A proline set in a surface helix sits at the middle of this binding site, its ring offering a small nonpolar knob. It belongs to our target, a phosphate ABC transporter substrate-binding protein from Alphaproteobacteria. Every structure and outcome here comes from computer prediction, not measurement.

The target: MAVIASLPMYDWPEIEAATNAWWEAIAKRLGTPVPLTRIADFASLWRRPELVLSQTCGYPFTHGYADTLRLVATPHYRAEGCQGPNYRSFVFARRAGPLASFRGAVAAINSPDSMSGMLALKLVFQPLASAGKFFSRTVVSGSHLNSLAALRAGDADICAIDAVCLGLARRYRPRDLEGLHVIAQSPMAPGLPLVTIGGDVESLRRALAEAFADPLLADTRDQLLLTGHSYLGPSDYQTILDLEAAMEGAGGLELHD

The starting minibinder: SWTLEELRYLLRLLQQQFPGQDAESAFRRFAALYGTDFVDELGDRFLELLEEFYEEREKRRNQ

In silico complex, binder last:
Amino acid sequence: MAVIASLPMYDWPEIEAATNAWWEAIAKRLGTPVPLTRIADFASLWRRPELVLSQTCGYPFTHGYADTLRLVATPHYRAEGCQGPNYRSFVFARRAGPLASFRGAVAAINSPDSMSGMLALKLVFQPLASAGKFFSRTVVSGSHLNSLAALRAGDADICAIDAVCLGLARRYRPRDLEGLHVIAQSPMAPGLPLVTIGGDVESLRRALAEAFADPLLADTRDQLLLTGHSYLGPSDYQTILDLEAAMEGAGGLELHD
Amino acid sequence: SWTLEELRYLLRLLQQQFPGQDAESAFRRFAALYGTDFVDELGDRFLELLEEFYEEREKRRNQ
């Protein structure tokens, strides 16, 4: 049976060669020399029994995939807002100002099931909500880069961008950040896990550990902002559910179009 | 008026945003981040809970 591998979360054109080289090094150590699968609906792969390795967001992992996806490792990234296996989002706007001054603003979220773009934004603004309301409406942009573009175009006013995406944007797409201000940071949460369905977790962990230790991959890791990894379990990702429950218990925050 | 769940959530956010600050400094920074109107809505109850939280944290750190 042909296996599937997919690393869609940070698969930008500017780092595609580095992403390929990173997977190829892991695949060689696994004896599974298949290329990365690149499809628009990459979340559809998270139910395929032949999935040997992928990366997902902590929010989908905790909200419907926990019984299917098995945790392999959580990468560490060299970016502002990342600490070990944890990361946060940065809230962007076209102007500086206190958070209350953005009441009635239009929010952009990359996806309605995103920790970094949806939940992080709700967590930050919930204290200002009145009967769950703060933003006038929400647009779904499809990606963090599209959220930034929506801000620059005036199609939305506020978005949350994951710290790794911000680090990549500063390095590879600095023009995407022009005219925008960081106005807040979200709570820290566990980062985007590497996961498997049909792979052997121990073999994957060995291959990853070897790839992280390989000095010949140092430039590849640097291009991807990768510095290390941790073996987080389901209880570590419970933090996402706990933050969401606390925010909902405080009255929540509605995001609707 | 603010519920206990709302105040507990604010404490959780404050700890994430301004770790290592004393209660007064954390509150000033939190107020600046969220805005003057937000501070006026919190009231004295939040300040009391914040002071109690930081006093409890200080006791644990000194043990």

The proline is Pro127. Our binder has 63 residues, and every residue we meet with a higher number belongs to the target. The binder's first helix lays Tyr9, Leu10 and Leu13 against Pro127, joined by Tyr34 from the second helix and Phe38 from the third. Each round changes the running best, initially this design.

## Round 1: positions 9, 33 and 34

What is the verdict on Tyr9Lys, Leu33Val and Tyr34Ile? Highly detrimental to predicted binding, with no reliable placement of the binder.

Tyr9 normally lies between Pro127 and the target helix carrying Met247, hydrogen bonding to the backbone of Leu123. Leu33 and Tyr34 cover Leu99, and Tyr34 bonds to the backbone of Val124. Losing both rings probably strips away much of the fit, though we cannot divide the blame.

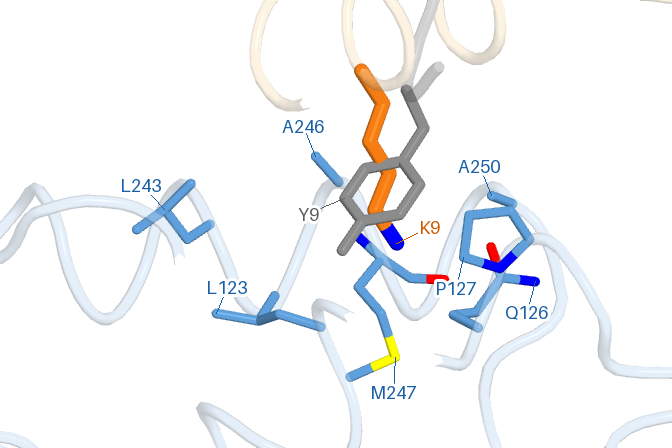
Tyr9Lys near Leu123, Pro127 and Met247, overlaid on the earlier pose, with the old side chain gray, the new orange and target residues blue. Only one of the repeated predictions is pictured each time, with dashes for its possible hydrogen bonds; a bond that most other predictions lack is treated as absent in the text.

## Round 2: positions 5 and 38

How does Glu5Tyr with Phe38Tyr compare with the running best? Its predicted affinity falls far short, and its pose is uncertain.

Glu5, in the first helix, rests on Gly249, while Phe38 covers Pro127 and Leu128. A bulky ring might crowd the first spot, or a hydroxyl might disturb the nonpolar second.

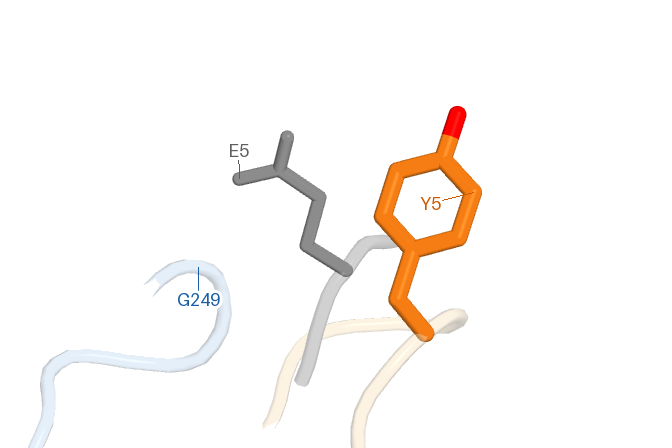
Glu5Tyr beside Gly249, overlaid on the earlier pose.

## Round 3: positions 16, 17 and 33

What do Gln16Ser, Gln17Ile and Leu33Thr do to binding? It is predicted to strengthen, and all three carry forward.

Gln17 hydrogen bonded to the backbone of Gln185. Ile17 instead lies along Gln185, Ser186 and Pro187, while its backbone bonds to Arg88. Ser16 stays on Pro187 and now bonds to Met188 backbone to backbone. Thr33 keeps leucine's contacts with Leu99 and Ala184, and Leu13 gains Leu123. Broader packing on the target's loop plausibly helps, but the credit belongs to the group.

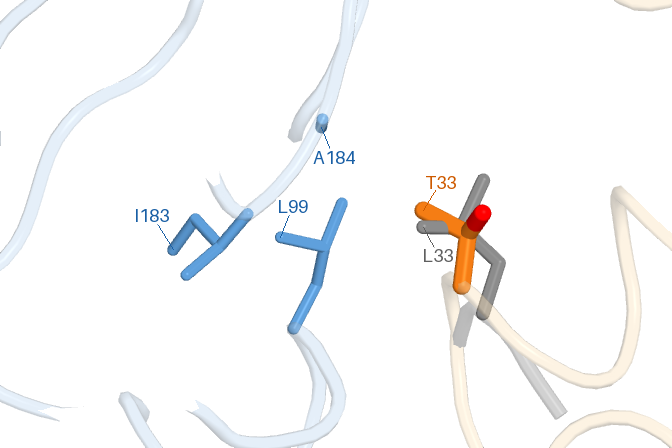
Leu33Thr with Leu99, Ile183 and Ala184.

## Round 4: positions 5 and 10

What is the outcome of Glu5Tyr with Leu10Phe? A large reduction in predicted binding, without a trustworthy pose.

Glu5 only grazes Gly249 and Ala250, whereas Leu10 presses on Pro127. Phenylalanine may be too large there, but Tyr5 has now appeared in both this setback and an earlier one, so either ring is suspect.

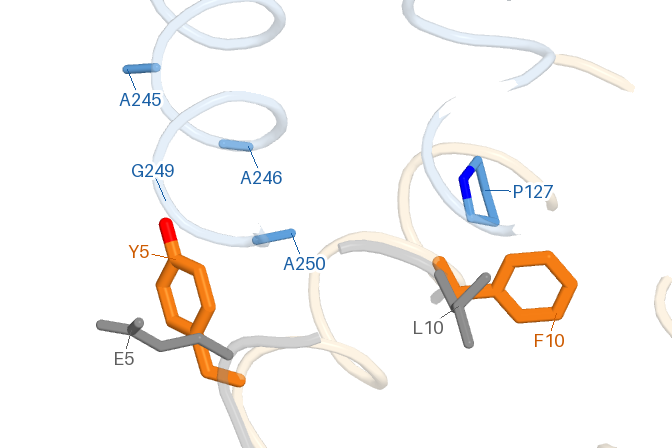
Glu5Tyr and Leu10Phe near Pro127, Gly249 and Ala250.

## Round 5: positions 10, 38 and 49

Could Leu10Ile, Phe38Leu and Leu49Glu cost the binder some grip? Yes, the predicted grip loosens greatly.

Ile10 still meets Pro127, and Leu38 still meets Pro127 and Leu128. Yet Ser16 loses its backbone bond to Met188, and Thr33 leaves Ala184. Position 49, in the fourth helix, makes no lasting target contact, though a charge there might unsettle the binder's own fold.

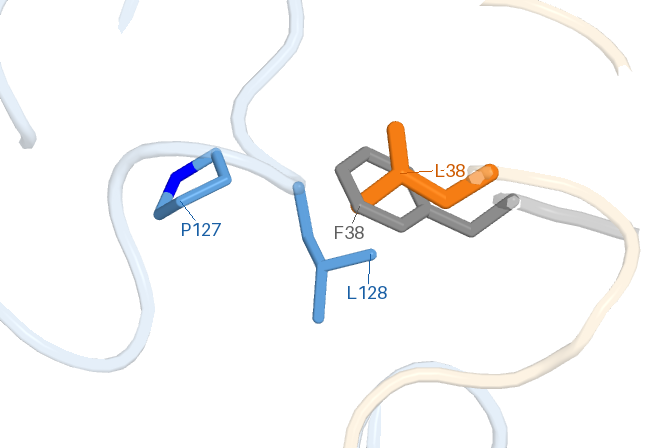
Phe38Leu against Pro127 and Leu128.

## Round 6: positions 13 and 34

Our verdict on Leu13Asp with Tyr34Phe? Severely detrimental in the prediction, which finds no dependable pose.

Leu13 sits among Leu123, Pro127 and Pro187, nonpolar surroundings where a carboxylate would be costly to bury. Phe34 also lacks the hydroxyl with which tyrosine bonds to Val124. Either could account for the loss.

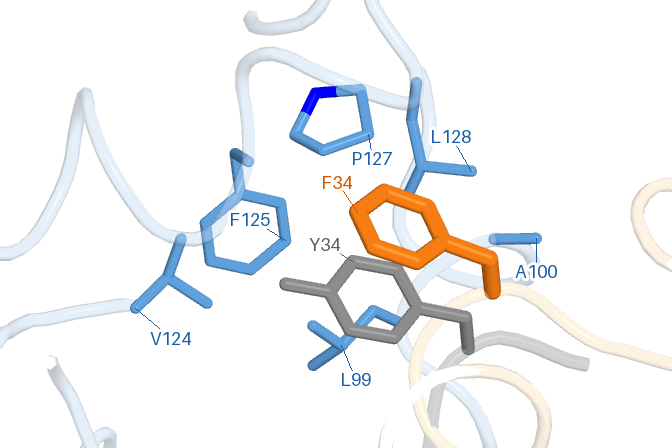
Tyr34Phe near Leu99, Val124 and Leu128, overlaid on the earlier pose.

## Round 7: positions 5 and 17

Where does Glu5Lys with Ile17Met stand against the running best? It closely matches it in predicted affinity and is not kept.

Lys5 settles on Gly249, suggesting that this edge tolerates either charge. Met17 retains Pro187 and the backbone bond to Arg88 but gives up Gln185 and Ser186, while Leu13 loses Leu123. These shifts may be minor, or may cancel.

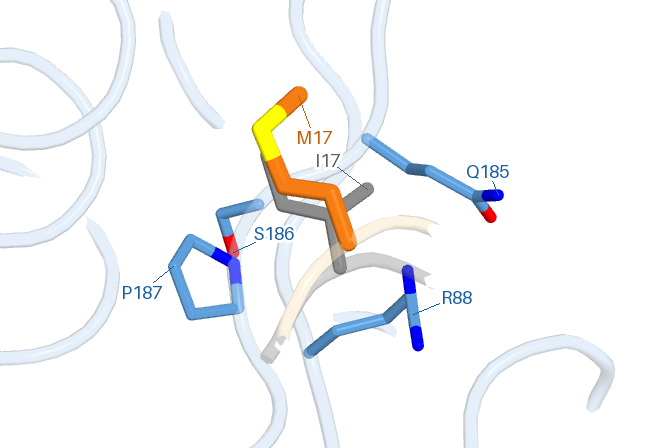
Ile17Met with Arg88, Gln185, Ser186 and Pro187.

## Round 8: positions 2, 33 and 38

What consequence do Trp2Phe, Thr33Gln and Phe38Ile have? Essentially none for predicted binding, so the running best stands.

Trp2, near the binder's start, only brushed Pro127, and Phe2 has no stable contact. Gln33 trades Leu99 for a hydrogen bond to the backbone of Gln185, keeping Ala184. Ile38 holds Pro127 but not Leu128. Elsewhere Pro19 reaches Met188, and Tyr34 loses its backbone bond to Ala100. The new contacts may offset the lost ones.

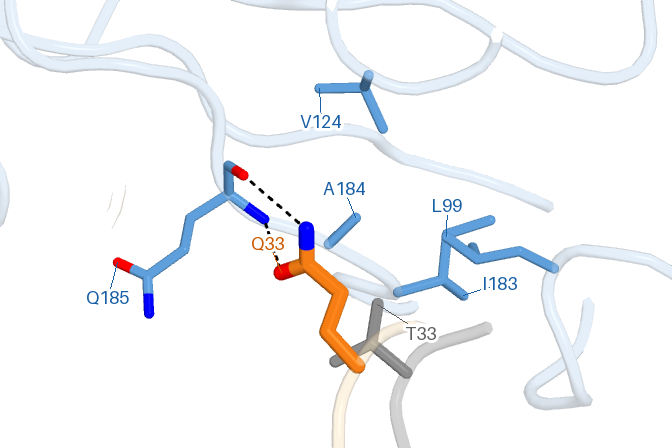
Thr33Gln near Leu99, Ala184 and Gln185.

## Round 9: positions 10 and 28

What comes of Leu10Ile with Arg28Asp? An improvement in predicted binding, and both changes carry forward.

Ile10 touches Pro127 just as leucine did. Position 28, in the second helix, stays clear of the target, and Ser16 actually loses its bond to Met188. The contacts do not explain this gain. It does suggest that Ile10 was not the main trouble in round 5.

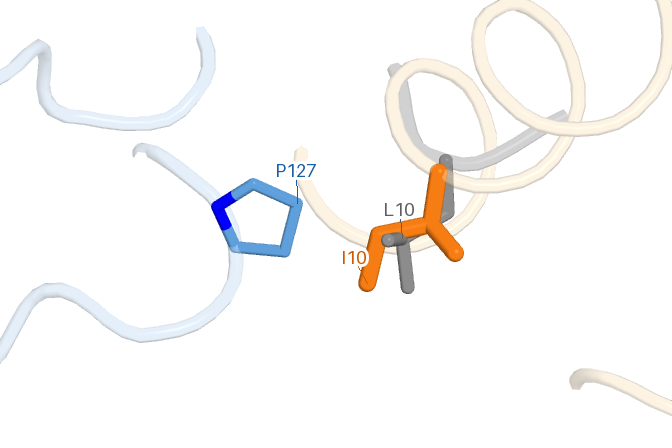
Leu10Ile against Pro127.

## Round 10: positions 13, 32 and 38

Might Leu13Val, Ala32Met and Phe38Met weaken the hold? Yes, the modelled hold slackens sharply.

Leu13 spanned Leu123, Pro127 and Pro187, but the shorter valine scarcely reaches even Leu123. Met32 skims Pro98 as alanine did, Met38 keeps Pro127 and Leu128, and Thr33 loses Ala184. A gap at position 13 is the most visible explanation, though it is not tested alone.

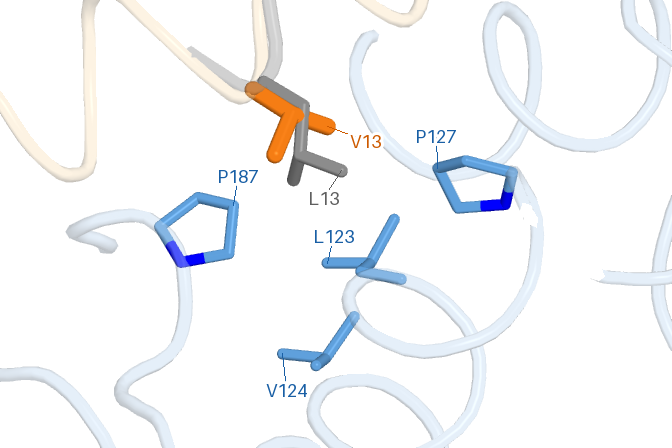
Leu13Val among Leu123, Pro127 and Pro187.

## Round 11: positions 9 and 33

And the verdict on Tyr9Ile with Thr33Ile? Very detrimental to predicted binding, leaving the pose unresolved.

Isoleucine can neither bond to Leu123 through its side chain nor match the ring's reach from Gln126 across to Ala250. That fits round 1, but both rounds also put a branched, nonpolar residue at position 33, beside Leu99 and Ala184, so the case for Tyr9 remains an inference.

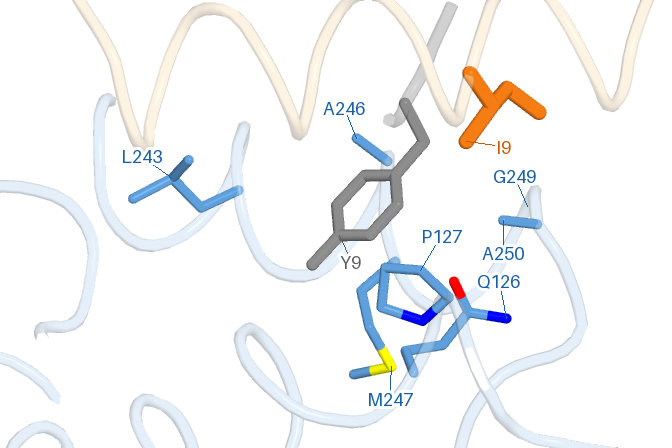
Tyr9Ile with Gln126, Pro127, Met247 and Ala250.

## Round 12: positions 5, 18 and 38

How does the variant with Glu5Asp, Phe18Met and Phe38Met compare? Its computed affinity is far below that of the running best.

Asp5 remains marginal, and Met38 again keeps Pro127 and Leu128. In the loop after the first helix, Met18 drops phenylalanine's faint contact with Gln185. Ile17 loses Gln185 too, and Thr33 loses Ala184 and its backbone bond to Leu99. Perhaps the two rings also brace the binder, positioning other residues.

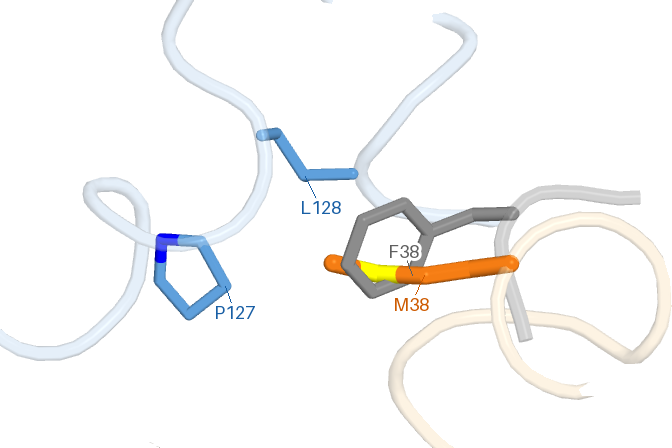
Phe38Met against Pro127 and Leu128.

## Round 13: positions 12, 19 and 32

What happens with Arg12Pro, Pro19Asp and Ala32Leu? Predicted binding becomes much weaker, and no convincing pose emerges.

All three original residues touch only lightly: Arg12 near Asp242, Leu243 and Ala246, Pro19 near Arg88, and Ala32 near Pro98. Proline, however, lacks the backbone hydrogen a helix needs, so Pro12 may distort the helix carrying Tyr9 and Leu13.

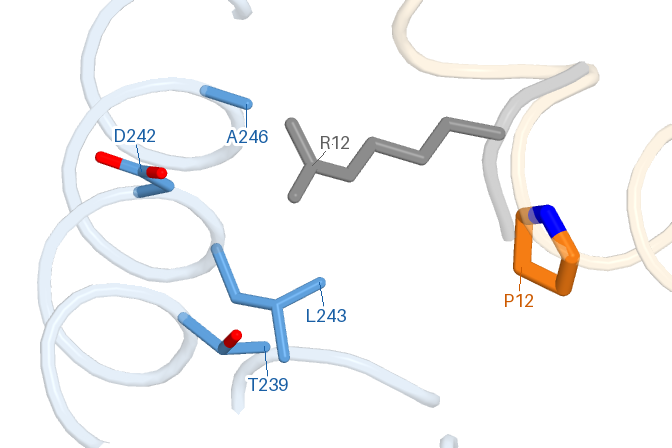
Arg12Pro near Asp242, Leu243 and Ala246, overlaid on the earlier pose.

## Round 14: positions 10, 12 and 38

What results from Ile10Leu, Arg12Met and Phe38Lys? A steep reduction in expected binding.

Leu10 keeps Pro127, and Met12 leans more firmly on Leu243 and Ala246 than arginine did. Lys38 retains Pro127 and Leu128 and adds a hydrogen bond to the proline's backbone, while Thr33 loses Ala184. Extra contacts need not help: a charge on this nonpolar patch may cost more than the bond repays.

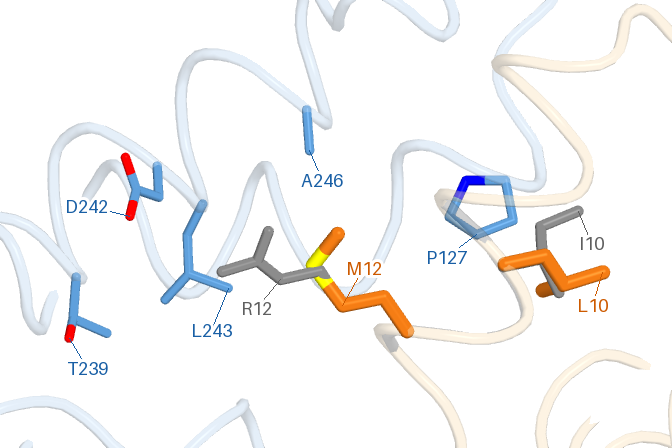
Arg12Met and Ile10Leu near Pro127, Leu243 and Ala246.

## Round 15: positions 34 and 38

Could Tyr34Trp with Phe38Tyr loosen the grip? Yes, drastically, according to the prediction.

The binder shifts its pose. Trp34 lands on Pro187, abandoning tyrosine's packing on Leu99, Val124, Pro127 and Leu128 and its bonds to Ala100 and Val124. Tyr38 leaves Pro127 and only glances off Leu128. Two enlarged neighbors may be more than this patch can hold.

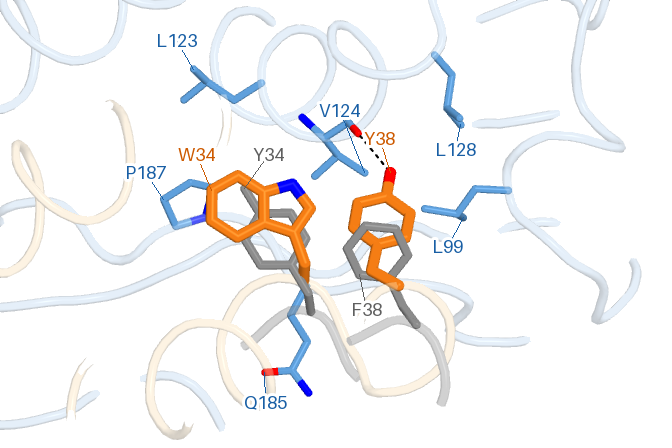
Tyr34Trp and Phe38Tyr near Leu99, Leu128 and Pro187, with the old binder overlaid on the new pose.

## Round 16: positions 34 and 58

What verdict for Tyr34Trp with Glu58Asp? Beneficial to predicted binding, and both changes carry forward.

With Phe38 beside it, Trp34 covers Leu99, Val124 and Leu128, giving up Pro127. It keeps the backbone bond to Ala100, and its indole NH can replace the hydroxyl as donor to Val124. Position 58, in the fourth helix, is away from the target, so the broader ring is the likelier benefit. Round 15 now points toward Tyr38, alone or in combination with Trp34.

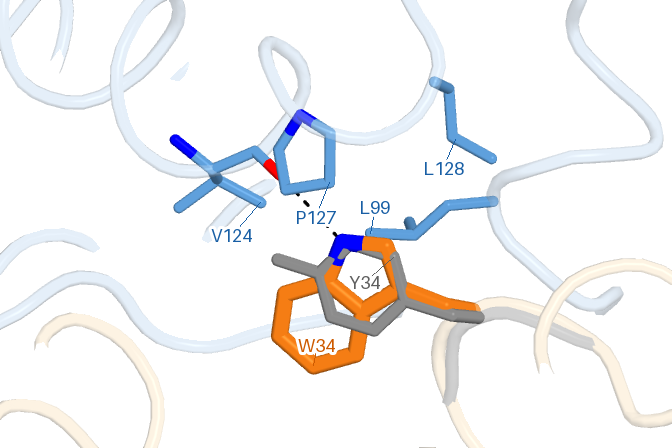
Tyr34Trp with Leu99, Val124, Pro127 and Leu128.

## Round 17: positions 26 and 38

How does Ala26Gln with Phe38Leu measure up to the running best? It falls far short in predicted affinity.

Position 26, in the second helix, has no lasting target contact either way. Leu38 keeps Pro127 but loses Leu128. Trp34 picks up Pro127 while losing its bond to Ala100, and Thr33 leaves Ala184. The smaller side chain may let the second helix slip, though Gln26 could contribute.

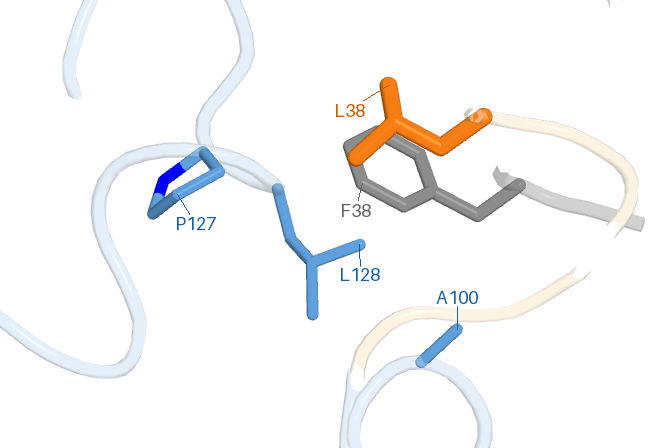
Phe38Leu near Ala100, Pro127 and Leu128.

## What the target wants

The best design comes from round 16. It carries Leu10Ile, Gln16Ser, Gln17Ile, Arg28Asp, Leu33Thr, Tyr34Trp and Glu58Asp, and is predicted to bind far better than the start, in a well-defined pose.

Its sequence: SWTLEELRYILRLLQSIFPGQDAESAFDRFAATWGTDFVDELGDRFLELLEEFYEERDKRRNQ

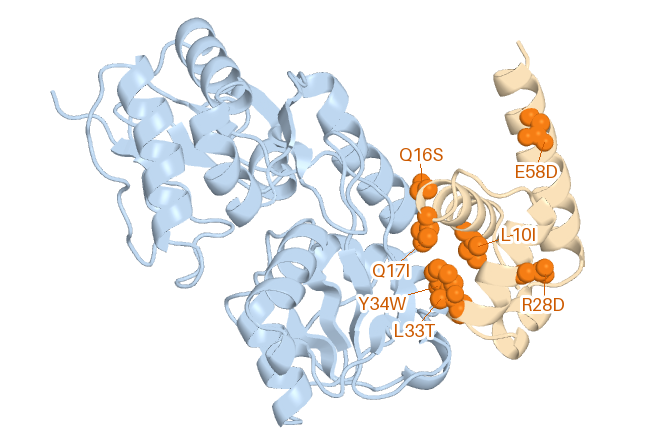
The final complex, with the target pale blue, the binder pale orange and side chains that differ from the start as orange spheres.

Because changes came in groups, each preference is an inference. The predictions favor nonpolar packing around the target's Pro127, pinned by hydrogen bonds to nearby backbone. On the binder's first helix, that means tyrosine at 9 bonding to Leu123, isoleucine or leucine at 10, and leucine at 13 reaching Pro187. Ser16 and a nonpolar residue at 17 follow the target's loop.

On the second helix, they favor threonine at 33, with glutamine apparently tolerated, and an aromatic hydrogen bond donor at 34, preferably tryptophan. Phenylalanine is the safest choice at 38, covering Pro127 and Leu128; only isoleucine replaced it without a predicted loss.

The predictions argue against charge at 13 or 38, a shorter side chain at 13, tyrosine at 5 or 38, proline within the first helix, and giving up the ring or its donor at 9 or 34.